A nanobody against an RNI-like protein from Mortierellaceae

The starting design is a nanobody (VHH) that sits mainly on loops of its target, an RNI-like protein from Mortierellaceae, using all three CDRs and part of its framework. All structures here are computed, as is every verdict on whether an edit strengthens, weakens or maintains binding; nothing is measured. Residues are numbered sequentially along each chain, not by an antibody scheme.

Target sequence: MESVERNKHHIKHLEIKSCAFGQSSTSARCEIISSIIKNSTLVTLDLVNSLIGDNEAVVLSEALKTNSTLATLGLEYNSIGDNGAVALSEALKTNSTLTTLNLTETSIGRNGAQALFESLKTNSTLTNLNLWGISVGEKGAVALSEALKTNSTLTILDLWGGWMESYGAEVLSEALKTNSTLITLELGDNLIGPDGAVALSEALKTNSTLTTLGLESNSIGDSGAQALSDVLKTNSSLIALNLRENSIGPNGAQALSEALKTNSTLTA

Starting nanobody: QVQLQESGGGLVQAGGSLRLSCAASGSTVSLVNITWYRQAPGKQREWVATMFSNGGTDYASSVEGRFTLSRDNAKNTVYLQMNSLKPEDTAVYYCNLLRGQVSYWGQGTQVTVSS

The binder's T35, Y37, W47 and T50 gather around target W163. In CDR1, N33 hydrogen-bonds to the backbone of target T106. In CDR2, F52 lies across target S107 to G109, and D58 forms a salt bridge with target R110. CDR3 reaches target E105 and W132. Each variant edits the parent sequence, meaning the best design so far, and is compared with it.

The variant with N33R and S103D ranks far lower. It cannot be placed reliably on the target, so explanations are tentative. Arginine is much longer than the asparagine that bonds to target T106, while D103 puts a negative charge where serine grazes target D189, which may repel it.

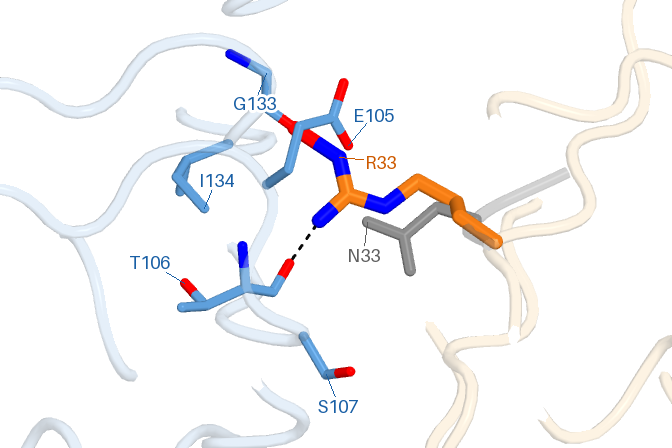
N33R near target T106, S107 and G133, with the old side chain gray, the new one orange and target residues blue. Only one of the repeated predictions is pictured each time, with dashes for its possible hydrogen bonds; a bond that most other predictions lack is treated as absent in the text.

With F52M and L98G, predicted affinity is much lower and the binding mode is uncertain. Methionine lacks the flat ring that covers target S107 to G109, and glycine removes the side chain resting against target W132 and G133. Either loss could be responsible.

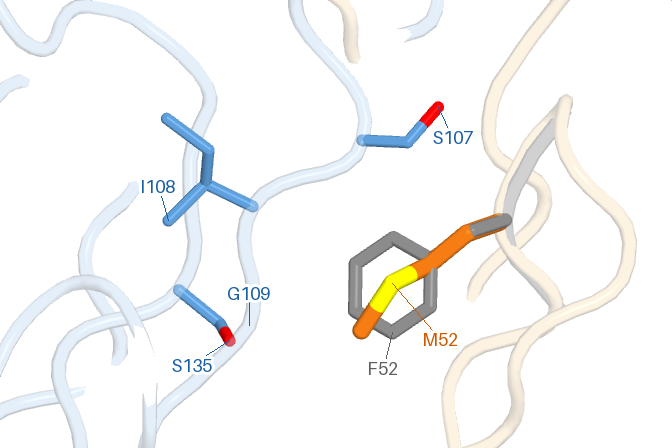
F52M, overlaid on the parent's pose, by target S107, I108 and G109.

Combining N33F with L98I is predicted to destabilize the complex greatly, leaving no dependable pose. Phenylalanine cannot make the side-chain hydrogen bond to target T106. Isoleucine stays hydrophobic but branches closer to the backbone, and may fit poorly beside target W132.

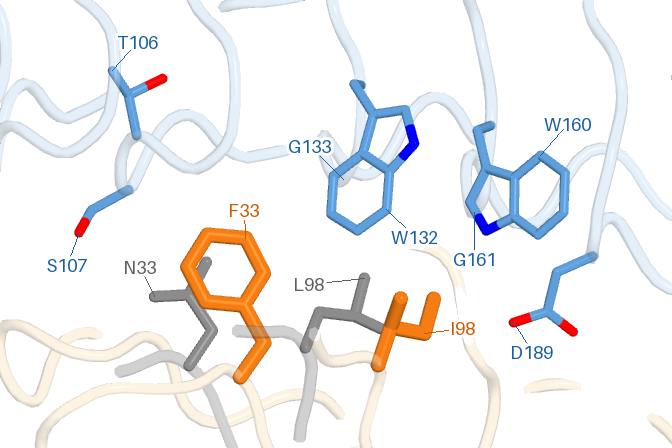
N33F and L98I with target T106, W132 and G133.

The variant carrying N33R and G100W is predicted to bind far more tightly. R33 trades the bond to target T106 for one to the backbone of target G133, and lies against target W163. In CDR3, W100 keeps glycine's backbone bond to target E105 and adds a broad ring against target N49 and Y77. Binder D58 and Q101 also gain hydrogen bonds, to target S135 and Y77 respectively. Both edits plausibly help by reaching more surface, and arginine's presence here casts suspicion on S103D in the first variant. This becomes the parent sequence.

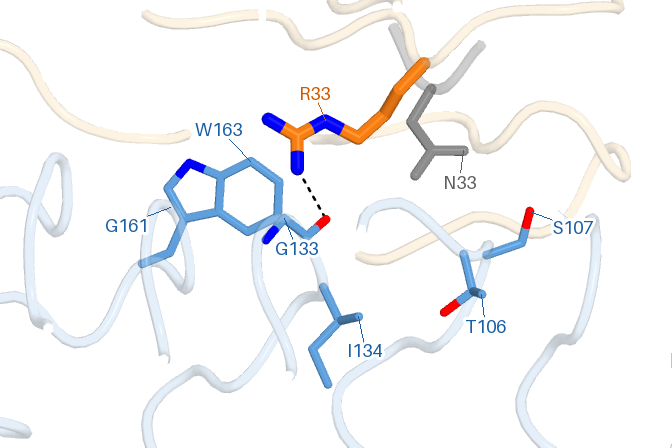
N33R among target T106, G133 and W163.

Introducing T50Y and D58S, both in CDR2, gives a much lower rank. No pose is well supported. Tyrosine may be too large for threonine's place against target W163, and serine gives up the charge that pairs with target R110.

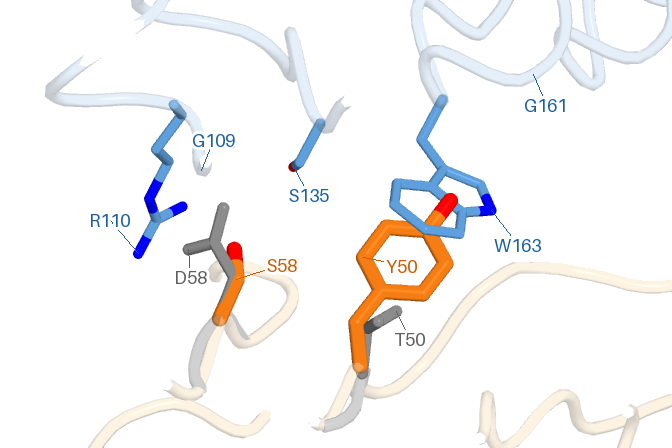
D58S and T50Y, superimposed on the parent's pose, near target R110, S135 and W163.

For N54Q with L98I, predicted affinity drops sharply, and the model settles on no clear arrangement. Glutamine lengthens a CDR2 side chain that touches target S107, while isoleucine reshapes the contact with target E105 and W132. L98I has now appeared in two poor variants, though never alone.

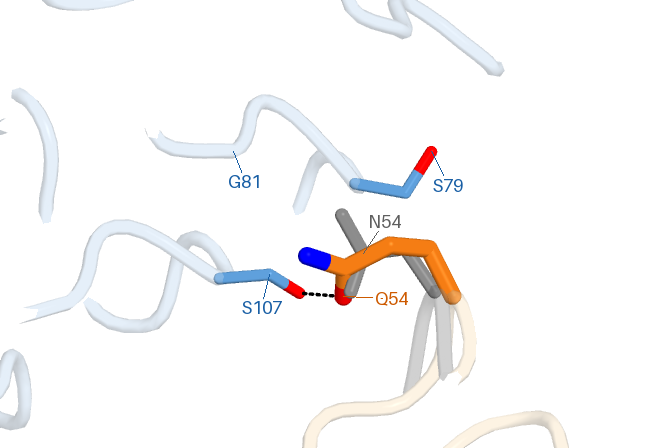
N54Q beside target S79, G81 and S107.

The pair R33E and L98E is predicted to bind far more weakly. The docking is unreliable, but the chemistry suggests reasons. E33 cannot donate arginine's hydrogen bond to the backbone of target G133, and E98 places an acid against target W132 and the already acidic E105.

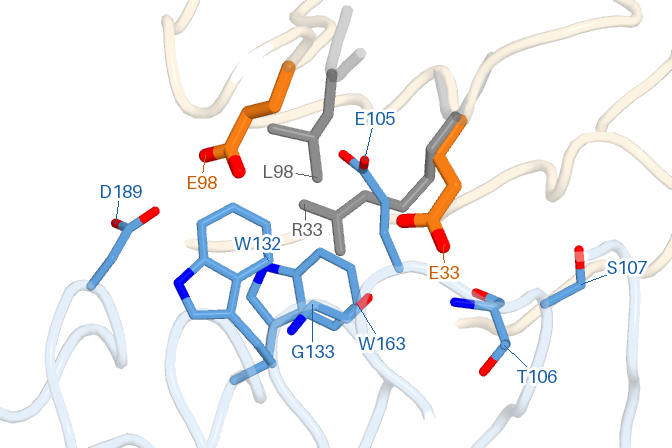
R33E and L98E, laid onto the parent's pose, with target E105, W132 and G133.

Together, N54K and Q101Y rank much lower. The binder shifts: K54 moves from target S107 to N78 and S79 and bonds to target N49, while Y101 meets target W132 and W160 without glutamine's bonds to target Y77 and E105. Binder S53 loses its hydrogen bond to target S107, and binder F52 leaves target G109. The new contacts apparently do not repay those lost.

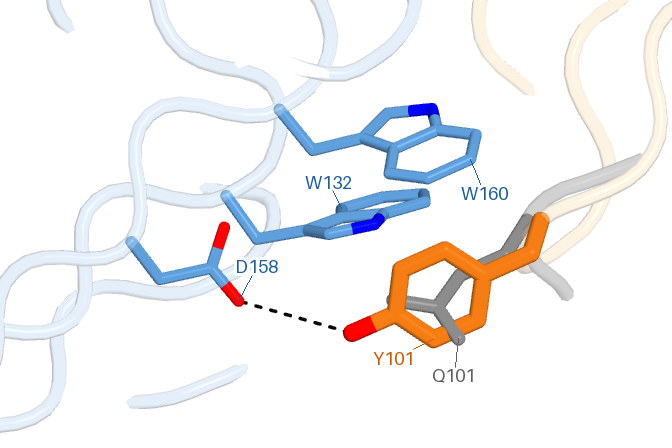
Q101Y near target W132, D158 and W160, with the parent laid onto the new pose.

With I34V and D58E, predicted affinity is higher. Position 34 in CDR1 has no persistent target contact before or after. E58 keeps the salt bridge and backbone bond to target R110 and the bond to target S135, and now touches target G109, although it also nears the like-charged target D82. Binder R33 adds a bond to the backbone of target G161. The longer acid may suit this spot, but an indirect effect of V34 is possible too. Both edits enter the parent sequence.

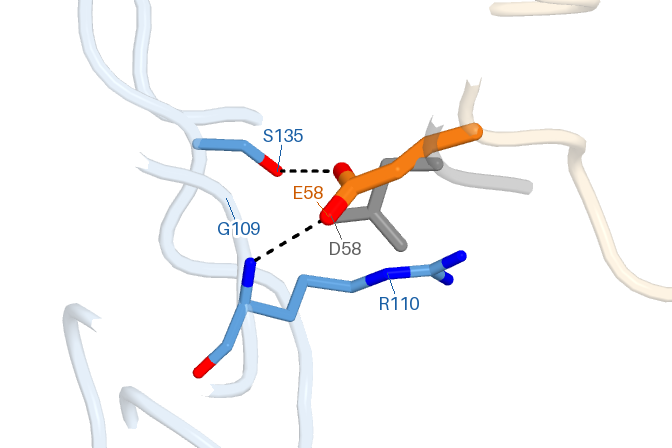
D58E with target G109, R110 and S135.

The edits T35L and Y59L are predicted to destabilize the complex substantially. L35 still meets target W163, and L59 bonds through its backbone to target R110, which tyrosine only brushes. However, binder T50 loses target W163, binder R33 loses its bond to target G161, and binder F52 loses target S135. The larger leucine at 35 may crowd its neighbours.

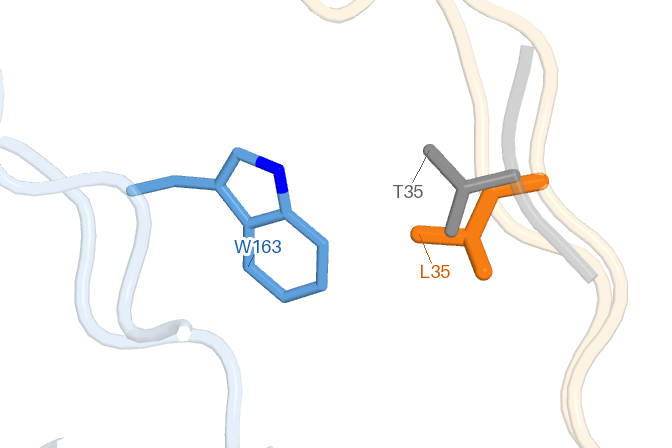
T35L against target W163.

A variant with R33Y and N54S ranks far lower, and its placement is unresolved. Tyrosine is unlikely to reproduce arginine's bonds to the backbones of target G133 and G161. Serine shortens the side chain touching target S79 and S107.

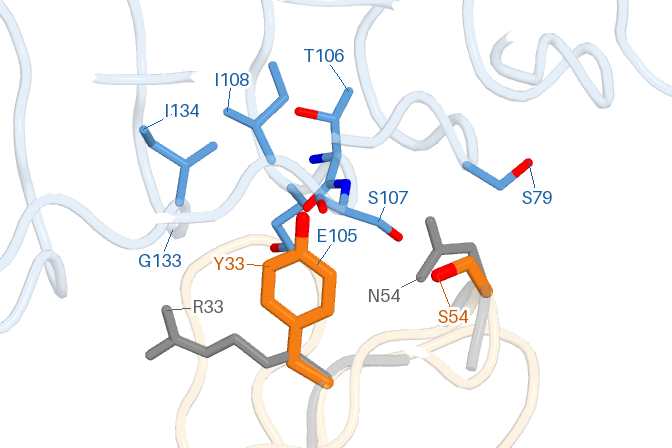
R33Y and N54S, overlaid on the parent's pose, near target S79, S107 and G133.

Making R33N and W100L lowers predicted affinity greatly. N33 returns to target T106, giving up G133, G161 and W163. L100 retains target Y77 and the backbone bond to target E105, but no longer reaches target N49. Binder E58 also loses its bond to target S135. This supports the value of the arginine and tryptophan pair without separating their contributions.

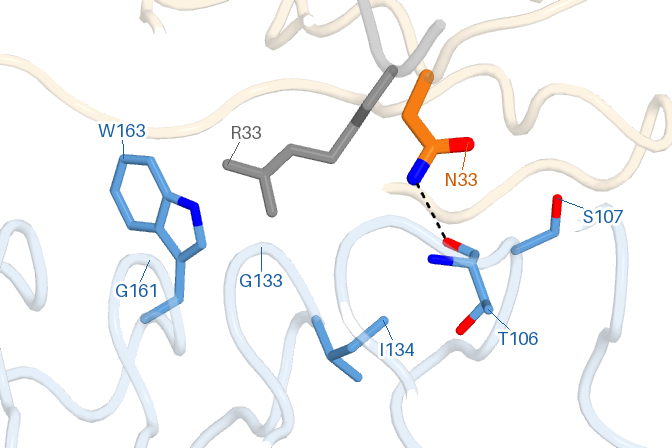
R33N among target T106, G133, G161 and W163.

The variant with T50V and R99E is predicted to bind more tightly. Valine keeps threonine's shape and its contact with target W163 but swaps a hydroxyl for a methyl, which may better suit the aromatic ring. CDR3 position 99 only skims target E105 with either charge, so the contacts offer no explanation for any benefit there. Both edits are carried into the parent sequence.

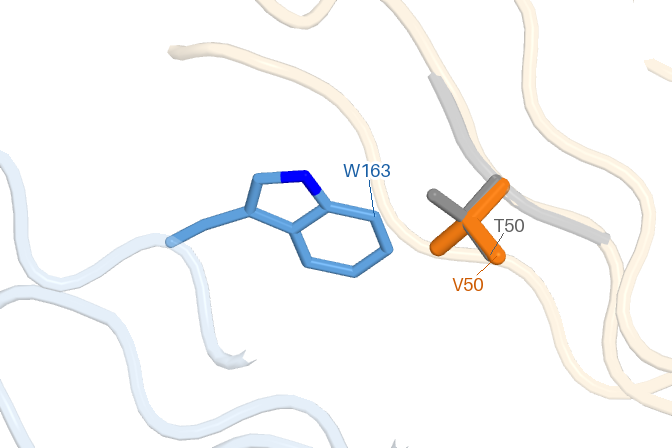
T50V next to target W163.

With L98M and E99Y, the design ranks lower. Methionine keeps target W132 but loses leucine's contact with target W160, and Y99 remains marginal to target E105. Binder W100 loses its backbone bond to that glutamate, suggesting that CDR3 sits slightly differently.

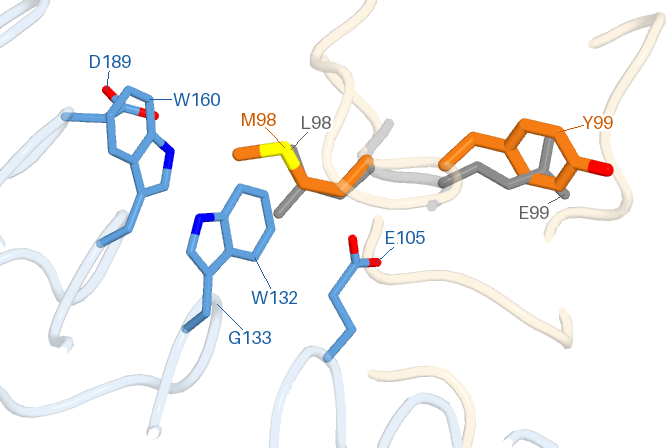
L98M and E99Y with target E105, W132 and W160.

Pairing E58H with L98T gives much lower predicted affinity and no trustworthy pose. Histidine removes the negative charge facing target R110, and threonine is smaller and more polar than the leucine against target W132 and W160.

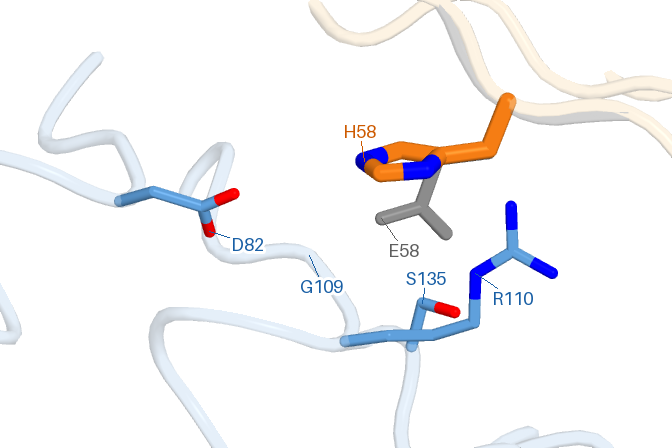
E58H, superimposed on the parent's pose, near target D82, R110 and S135.

The edits E58Y and Y59I are predicted to weaken binding greatly. The pose is again in doubt. Tyrosine at 58 would relieve any repulsion from target D82, but it forfeits the salt bridge to target R110. Isoleucine may also disturb the backbone at 59, which bonds to that arginine.

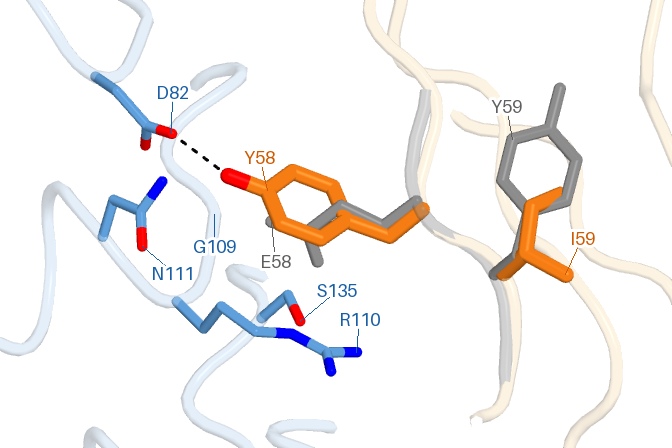
E58Y and Y59I beside target D82, R110 and S135.

The best design overall carries N33R, I34V, T50V, D58E, R99E and G100W. It ranks far higher than the start, and its interface is predicted with confidence.

Final nanobody: QVQLQESGGGLVQAGGSLRLSCAASGSTVSLVRVTWYRQAPGKQREWVAVMFSNGGTEYASSVEGRFTLSRDNAKNTVYLQMNSLKPEDTAVYYCNLLEWQVSYWGQGTQVTVSS

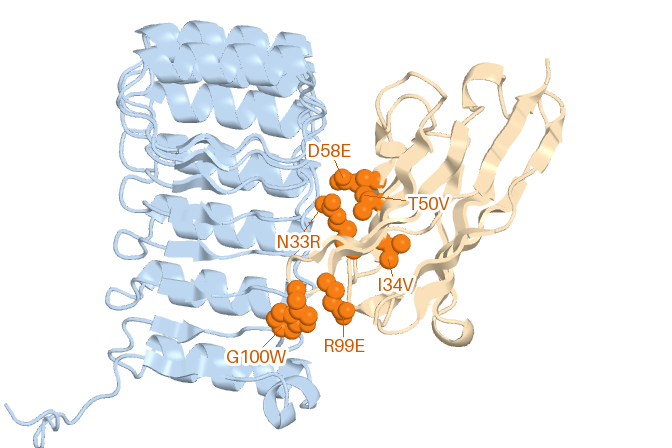
The final complex, with the target pale blue, the binder pale orange and side chains that differ from the start as orange spheres.

The predictions favor a binder that surrounds target W163 with compact side chains at 35 and 50 and the framework aromatics Y37 and W47. They favor arginine at 33, long enough to touch that ring while bonding to the backbones of target G133 and G161, and an acid at 58, with glutamate in the best design, facing target R110. Binder F52, S53 and N54 cover the loop around target S107. In CDR3, the preferred residues are leucine at 98 against target W132 and W160, tryptophan at 100 against target N49 and Y77, and glutamine at 101, with the backbones of the last two holding target E105.

Because edits always come in pairs, these preferences are inferences. The predictions argue against enlarging 35 or 50, removing the acid at 58, replacing F52, N54, L98 or the arginine at 33, and probably against placing an acid at 103 near target D189.